User: The target is a galectin from Microcaecilia unicolor, possibly a single domain, and the binder is a nanobody.

Target sequence: MATDSRISVDHRLNGILIPHSIVTILGKIKPDPDRLGIDFRKDNRNICFHFDVRFKGSKKIVCNNLKDDVYGIEEIKSDISPFSPGKTFKIDIECMEDCFKVSVDDNYLLTFNARMKPLKDINHINIWGDIEFSGCLITLK

Starting nanobody: QLQLVESGGGLVQAGGSMRLSCAASRNVFYLVVGWHRQAPGKQRELVAKIDFYGTYYADSVKGRFTISRDNTKNTVYLQMNSLKVEDTAVYYCAAAYPGDGQYYWGQGTQVTVSS

Modelled complex:
């Protein structure tokens, strides 16, 4: 029986995100990964920002939201090149009322326009997938 | 292609218990798995949901139903306690990968609660 070392880490925010807050996620991608995900959640049924790196199949990054258990329209980036099996990573997500700006290893990756507001309703950051998690730092500005 | 097979339904007396199983053809860790039910003449409704983040229950079943999963068996369970006649329905297992709009559905299993 293979040991499933996939993780799901929940970081509670209690409404502390303000515009220009930066969420920094540090880790290492496992050697044979399937998914790396980061969810900015209001609650169990509502995700304000779903960031989803898919390593298998049509390799892509999918960004979306979840409202009352219904996913919105996918925004797809077809190139996952910042994310490689076995590679360490630093993901920075700058949180604004109108968007989320994602950088990986200090290089701009994408912007996701906010569909669900206000920013302060985000109560959880859930980091999950086929990674070794090192840390999550929130810089409030 | 993800396939889902429900089992465990049947006839039960009000106040009784029953456990439904949903066997998946692939690992369930990343799957968002829900139990839905449809009573005669009514719309299909989400009863309970489980994923790697947590669980959700409809108000009508809170405290009576428990959803769980066994990743080693690729199976999701719905434990239904204190059953009521109004719980009578066809129960469907449905699953989706996170971020996807496509749901995969089982064929359903009948639960009948007699007074």
């Amino acid at each position: 029986m293979a040991t499933d070392s996939r993780i799901s880490v929940d970081h509670r925010l209690n409404g502390i995100l303000i515009p220009h807050s930066i969420v920094t996620i540090l880790g290492k991608i496992k050697p044979d990964p399937d998914r790396l995900g980061i969810d900015f959640r209001k609650d169990n049924r509502n995700i304000c920002f779903h960031f989803d790196v898919r390593f298998k199949g049509s390799k892509k990054i999918v960004c979306n939201n979840l409202k009352d258990d219904v996913y919105g329209i996918e925004e797809i980036k077809s190139d996952i090149s910042p994310f490689s099996p076995g590679k360490t990573f630093k993901i920075d997500i700058e949180c604004m009322e109108d968007c989320f700006k994602v950088s990986v290893d200090d290089n701009y990756l994408l912007t996701f326009n906010a569909r669900m507001k206000p920013l302060k309703d985000i109560n959880h950051i859930n980091i999950w997938g086929d990674i070794e998690f090192s840390g999550c730092l929130i810089t409030l500005k | 292609q993800l396939q889902l097979v429900e089992s465990g339904g049947g006839l039960v007396q009000a106040g009784g218990s029953m456990r439904l199983s949903c066997a998946a053809s692939r690992n369930v860790f990343y799957l968002v798995v829900g139990w839905h039910r449809q009573a005669p003449g009514k719309q299909r409704e989400l009863v309970a949901k489980i994923d790697f983040y947590g669980t959700y229950y409809a108000d009508s079943v809170k405290g009576r139903f428990t959803i769980s999963r066994d990743n080693t068996k690729n199976t999701v369970y719905l434990q239904m306690n204190s059953l009521k006649v109004e719980d009578t329905a066809v129960y469907y297992c449905a699953a989706a990968y996170p971020g996807d709009g496509q749901y995969y559905w089982g064929q359903g299993t009948q639960v009948t609660v007699s007074s």

Where do they meet?

Model: The site spans strands and loops, where target W128 and Y71 lie among charged residues such as R35, R41, R54 and D69. All three nanobody CDRs reach it. The structures, and the verdicts on whether a mutation helps, hurts or preserves binding, are computed rather than measured. Numbering runs sequentially along each chain, not by an antibody scheme. The parent is always the best design so far.

User: Do N27D, K49N and D100S, one in each CDR, bring about stronger binding?

Model: No, predicted binding about matches the parent, which stays. D27 gains a salt bridge to target R6, while N49 and S100 give up bridges to target D69 and R54. The gains and losses may offset each other.

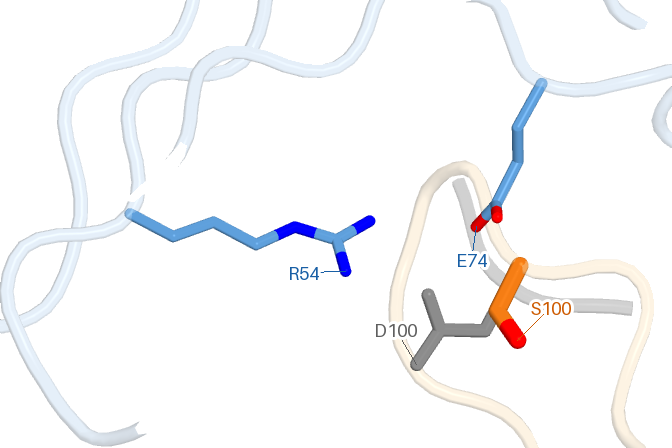
D100S beside target R54 and E74, with the old side chain gray, the new one orange and target residues blue. Each close-up shows one of several predicted models, with close polar atoms joined by dashes; the text counts only contacts that most of the models share.

User: If the A96Q variant were built, would it beat the parent?

Model: Most likely, yes, so A96Q is carried forward. This CDR3 alanine has no steady contact, whereas glutamine reaches target Y71. The longer side chain probably helps by covering part of that aromatic surface.

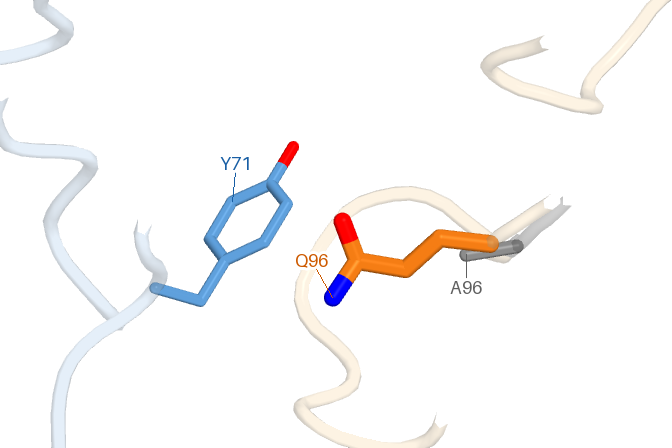
A96Q beside target Y71.

User: Is P98L, also in CDR3, bad news for binding?

Model: Yes, the predicted loss is large. Leucine still rests against target W128 and keeps the backbone hydrogen bond to target R35, but the one to R54 goes, along with some CDR1 and CDR2 packing. Proline's rigid ring may hold the loop in shape.

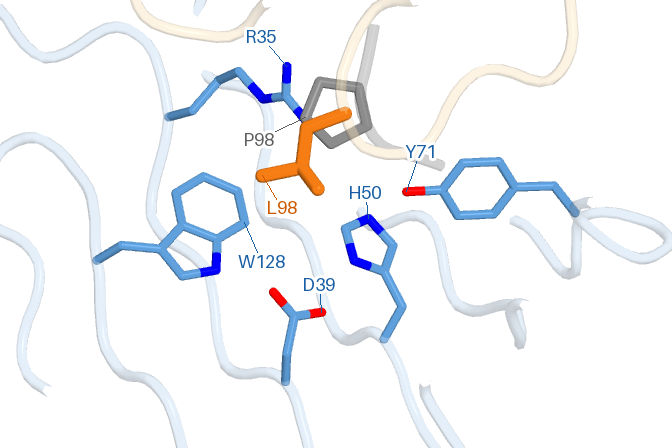
P98L with target R35, Y71 and W128.

User: Does Y30F in CDR1 compromise binding?

Model: Yes, severely, by prediction. Y30 lies against target R6, D34, R35, W128 and G129 and hydrogen-bonds to D130. Losing the hydroxyl plausibly breaks that link, but the variant cannot be placed reliably, so its contacts are unknown.

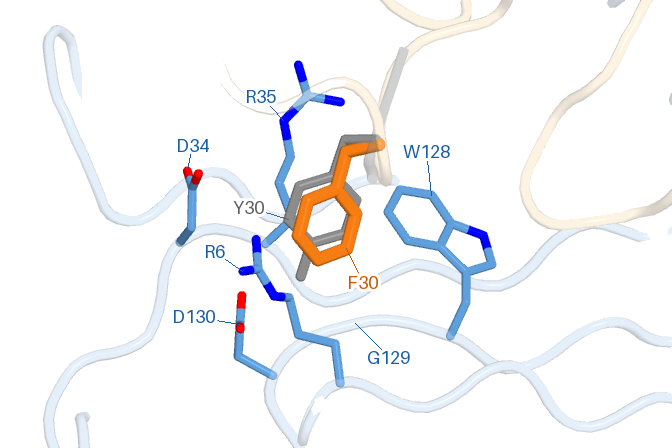
Y30F laid onto the parent's pose, with target R6, W128 and D130.

User: What is the net effect of Q96R, P98L and D100E in CDR3?

Model: A predicted net loss. R96 adds a salt bridge to target D69 and a hydrogen bond to Y71. E100 keeps the bridge to target R54, while L98 again loses its backbone bond there. The drop is smaller than for P98L alone, so the other mutations may partly compensate.

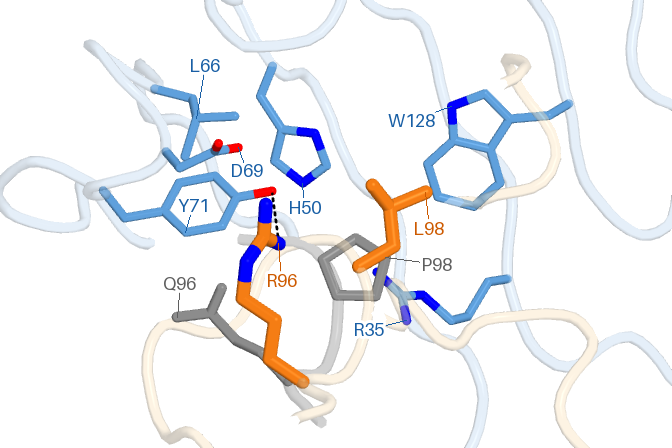
P98L and Q96R with target R35, D69, Y71 and W128.

User: Do Y53N, P98Q and G99Y strengthen binding?

Model: No, predicted binding weakens greatly, and no dependable pose emerges. In the parent, CDR2's Y53 sits against target D10, R41, N44 and N126 and hydrogen-bonds to H124, while G99's backbone bonds to target N64 and Y71. With both replaced alongside P98, no single mutation can be blamed.

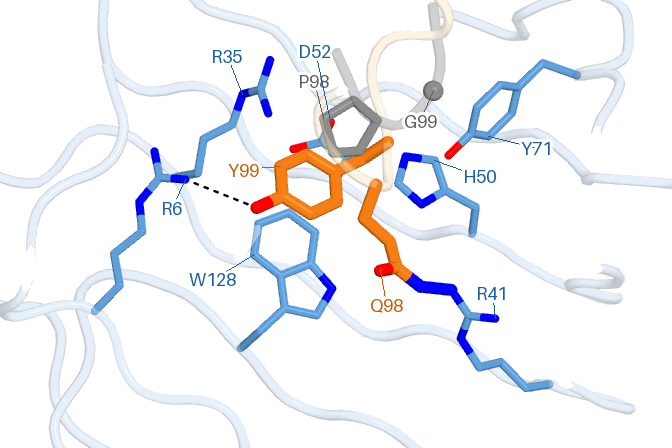
G99Y and P98Q with target R35, H50, Y71 and W128.

User: Would a variant with Y53N alone beat the parent?

Model: Probably not; it would fall far short. Asparagine only grazes target S8, D10, R41 and N126 and loses the bond to H124. It seems too short to fill the ring's place. Binder D100 also loses its bridge to target R54.

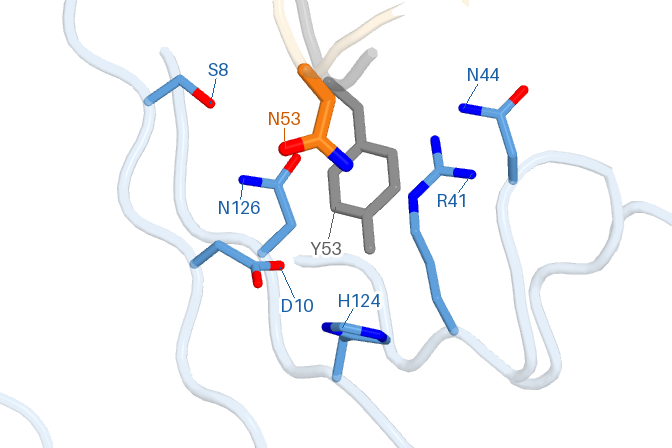
Y53N with target R41, N44, H124 and N126.

User: Are Y53K and P98E bad news?

Model: Yes, very bad news in the prediction. Flexible, charged side chains replace the rings that lie against target R41 and W128, respectively. Lost packing is a plausible cause, but the pose is too uncertain to tell.

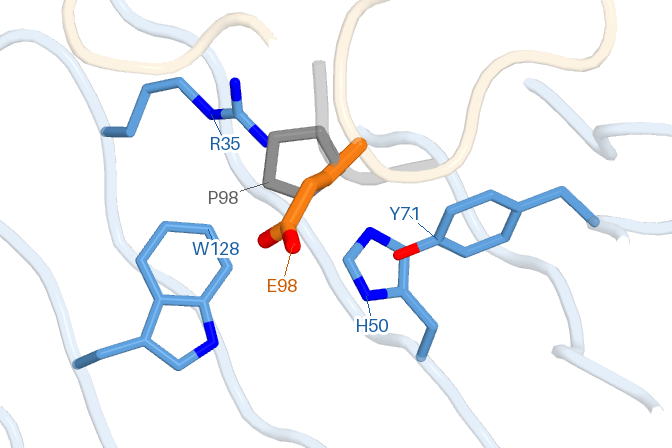
P98E with target R35, H50, Y71 and W128.

User: Does Y30N compromise binding?

Model: Yes, the computed drop is large. Asparagine trades tyrosine's broad contact around target W128 and D130 for packing and hydrogen bonds at target S8, and the nanobody shifts. A large ring here may help seat CDR1.

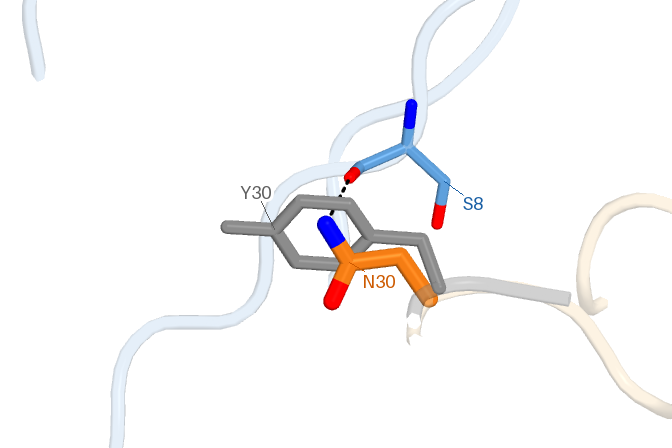
Y30N beside target S8, with the old binder laid onto the new pose.

User: What is the net effect of Y53Q?

Model: A predicted net loss, though milder than with asparagine. Glutamine hydrogen-bonds to target R41 and N126, so its extra length may recover something. It still lacks tyrosine's wider packing and the bond to target H124.

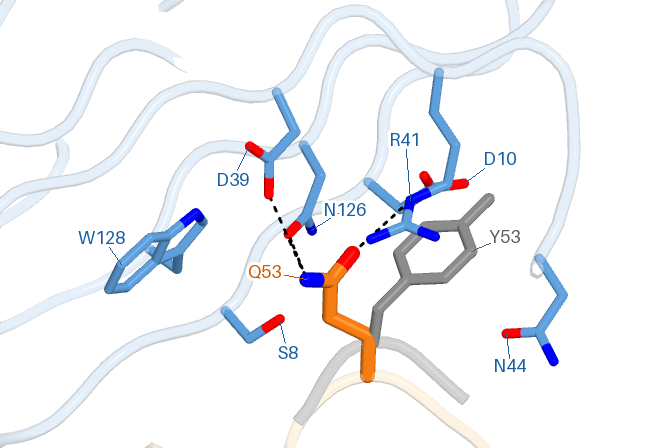
Y53Q with target D10, R41, N44 and N126.

User: Does Y103P in CDR3 bring about stronger binding?

Model: No, it is predicted to be about level, and the parent stays. Proline drops a hydrogen bond to the backbone of target D69, while binder L46 gains contact with that residue. The bond appears dispensable.

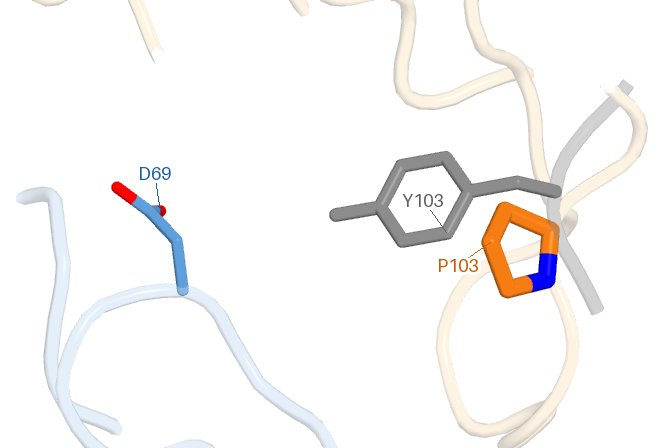
Y103P beside target D69.

User: If P98A and G99A were combined, would that beat the parent?

Model: Probably not; it would trail badly, and its pose is unresolved. The parent's proline and glycine make backbone bonds to target R35, R54, N64 and Y71. Alanine has neither proline's constraint nor glycine's freedom, so the loop may no longer present its backbone properly.

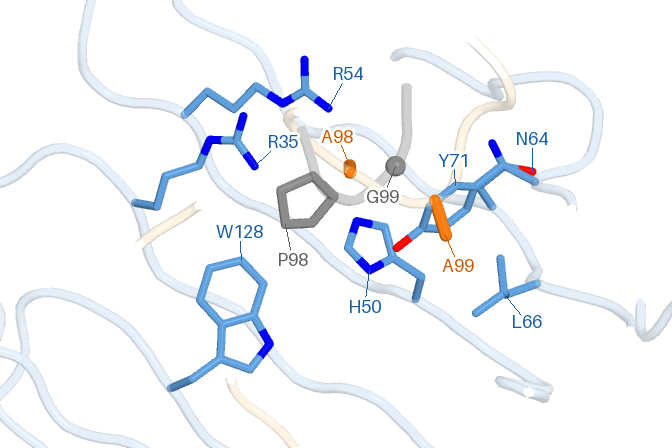
G99A and P98A laid onto the parent's pose, with target R35, R54, N64 and Y71.

User: Are Y53R and P98N bad news?

Model: Yes, a large loss is predicted. The tyrosine bonded to target H124 and the proline against target W128 both go. No trustworthy pose shows what replaces those contacts, though the result fits earlier losses at each position.

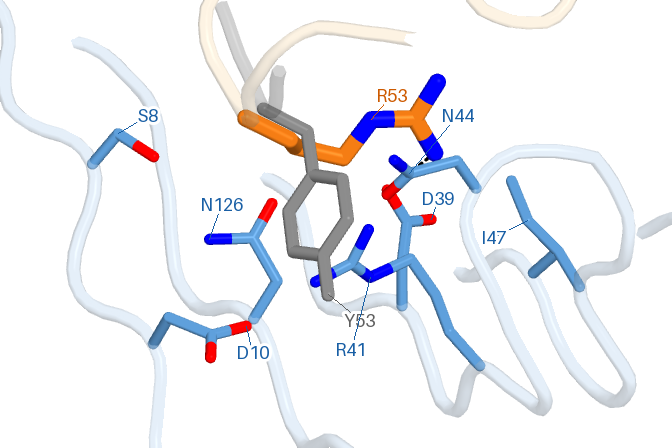
Y53R with target D10, D39, R41 and N126.

User: Does K49D in CDR2 compromise binding?

Model: Yes, predicted binding falls sharply, with no reliable placement. K49 forms a salt bridge with target D69 and bonds to the backbone of target N44. Aspartate probably repels D69, which could explain why neutral asparagine is tolerated in the first variant, albeit alongside other mutations.

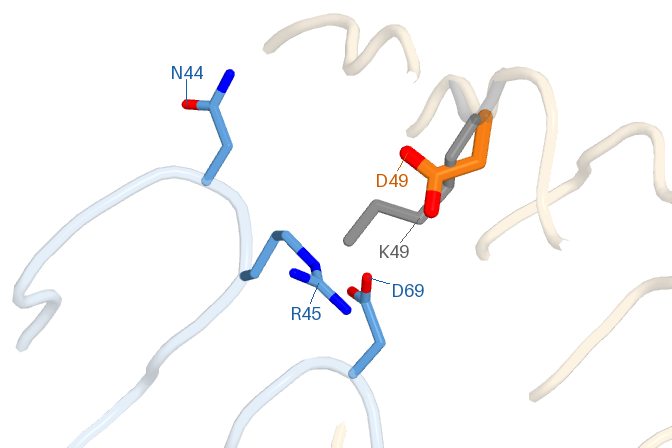
K49D laid onto the parent's pose, with target N44, R45 and D69.

User: What is the net effect of G99E with D100E?

Model: A predicted net gain, and both enter the parent. E99 takes over the salt bridge to target R54, hydrogen-bonds to N64 and lies against H50, V62 and Y71, while E100 now pairs with target R35. Together these apparently outweigh E99's closeness to the target's acidic D52 and E74, and Q96's lost contact with target Y71.

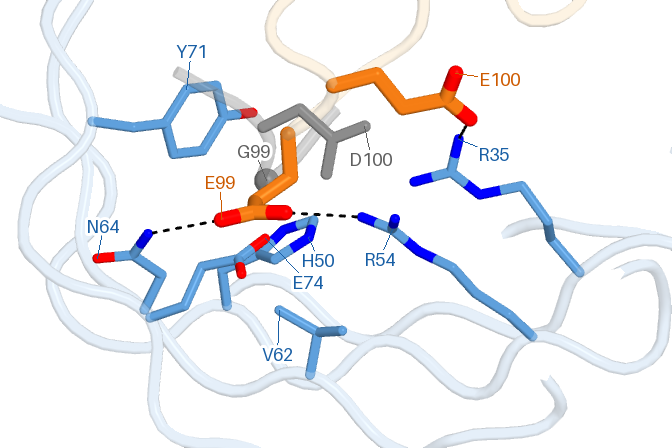
G99E and D100E with target R35, H50, R54, N64 and E74.

User: Does F52I in CDR2 give stronger binding?

Model: No, modelled binding weakens greatly. Isoleucine keeps contact with target W128 and the backbone bond to S8, but no longer packs against S8. The pose shifts, and binder K49 loses its bonds to target N44 and D69. A branched side chain may seat the nanobody less well than a flat ring.

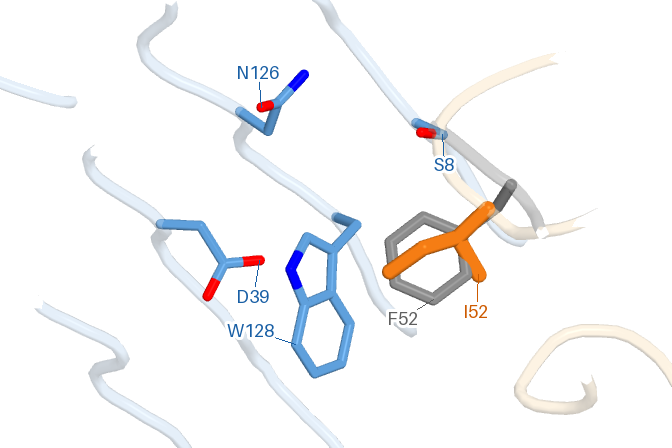
F52I with target S8, D39, N126 and W128.

User: Would a variant with F52Y and P98E beat the parent?

Model: Probably not; it would fall far short. Y52 adds a hydrogen bond to target D39 and E98 a salt bridge to target R54. However, proline's contacts with target R35 vanish, as does binder Y56's packing against target R45. The new polar links seem not to repay those losses, and neither mutation is isolated.

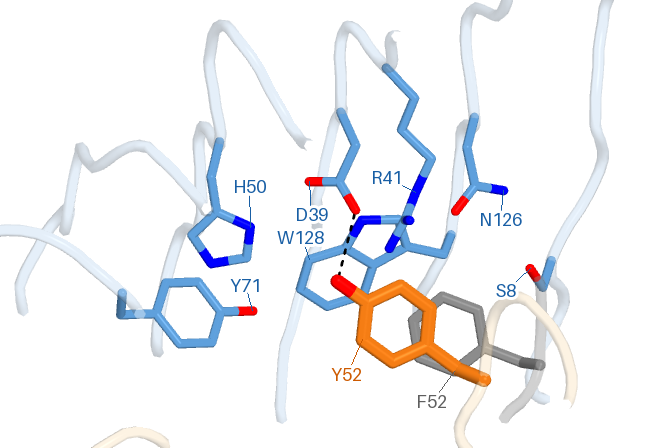
F52Y with target S8, D39 and W128.

User: Do Y30F, E99G and G101S compromise binding?

Model: No, they are a predicted improvement, and all are kept. F30 gives up hydrogen bonds to target R35 and D130 and nestles against R6, I7 and W128. The restored G99 makes backbone bonds to target R54 and Y71, and may relieve repulsion from D52 and E74. S101 only brushes target Y71, where glycine has no steady contact.

Y30F alone fares badly in the earlier parent, and this variant differs from that one only by D100E and G101S. Context therefore seems to matter, though the contacts do not explain the reversal.

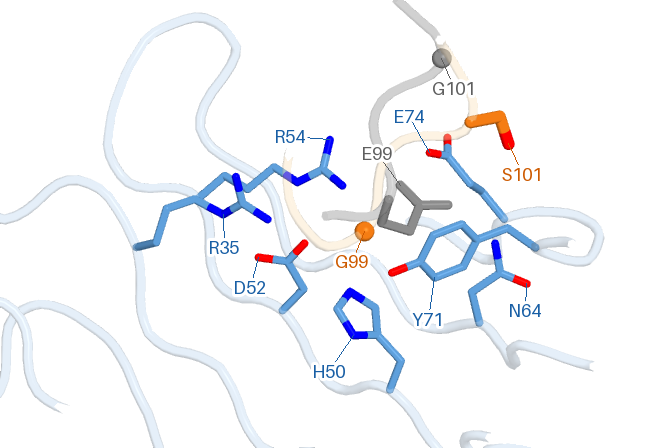
E99G and G101S with target D52, R54, Y71 and E74.

User: Which design is best overall?

Model: That last variant, which carries Y30F, A96Q, D100E and G101S relative to the start. It is predicted to bind far better than the starting nanobody, with a confidently modelled interface.

Final sequence: QLQLVESGGGLVQAGGSMRLSCAASRNVFFLVVGWHRQAPGKQRELVAKIDFYGTYYADSVKGRFTISRDNTKNTVYLQMNSLKVEDTAVYYCAAQYPGESQYYWGQGTQVTVSS

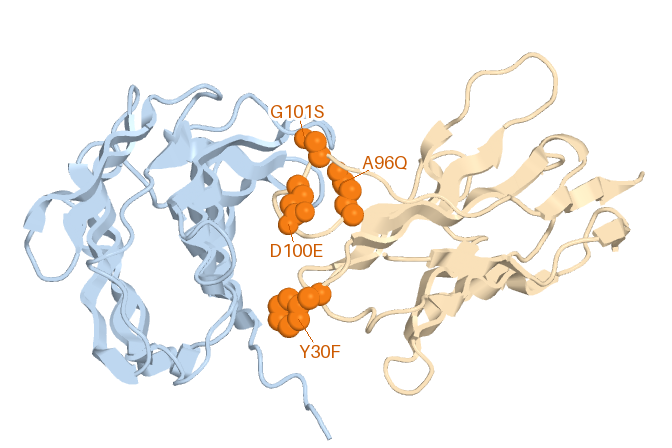
The final complex, with the target pale blue, the binder pale orange and side chains that differ from the start as orange spheres.

User: What does this target want from a binder?

Model: The predictions favor aromatic rings at binder positions 30 and 52 against target W128, and tyrosine at 53 against target R41, N44, H124 and N126. Around these they favor complementary charges, with K49 facing target D69 and E100 facing target R35. In CDR3, P98 and G99 offer backbone bonds to target R35, R54 and Y71, although glutamate at 99 also works alongside E100. Glutamine at 96 helps on its own, even if its contact does not persist.

They disfavor non-aromatic residues at 30, 52 or 53, an acid at 49, and replacing P98. Removing the hydroxyl at 30 is favored only in combination, and an extra salt bridge is not expected to make up for disturbing the rings or the proline.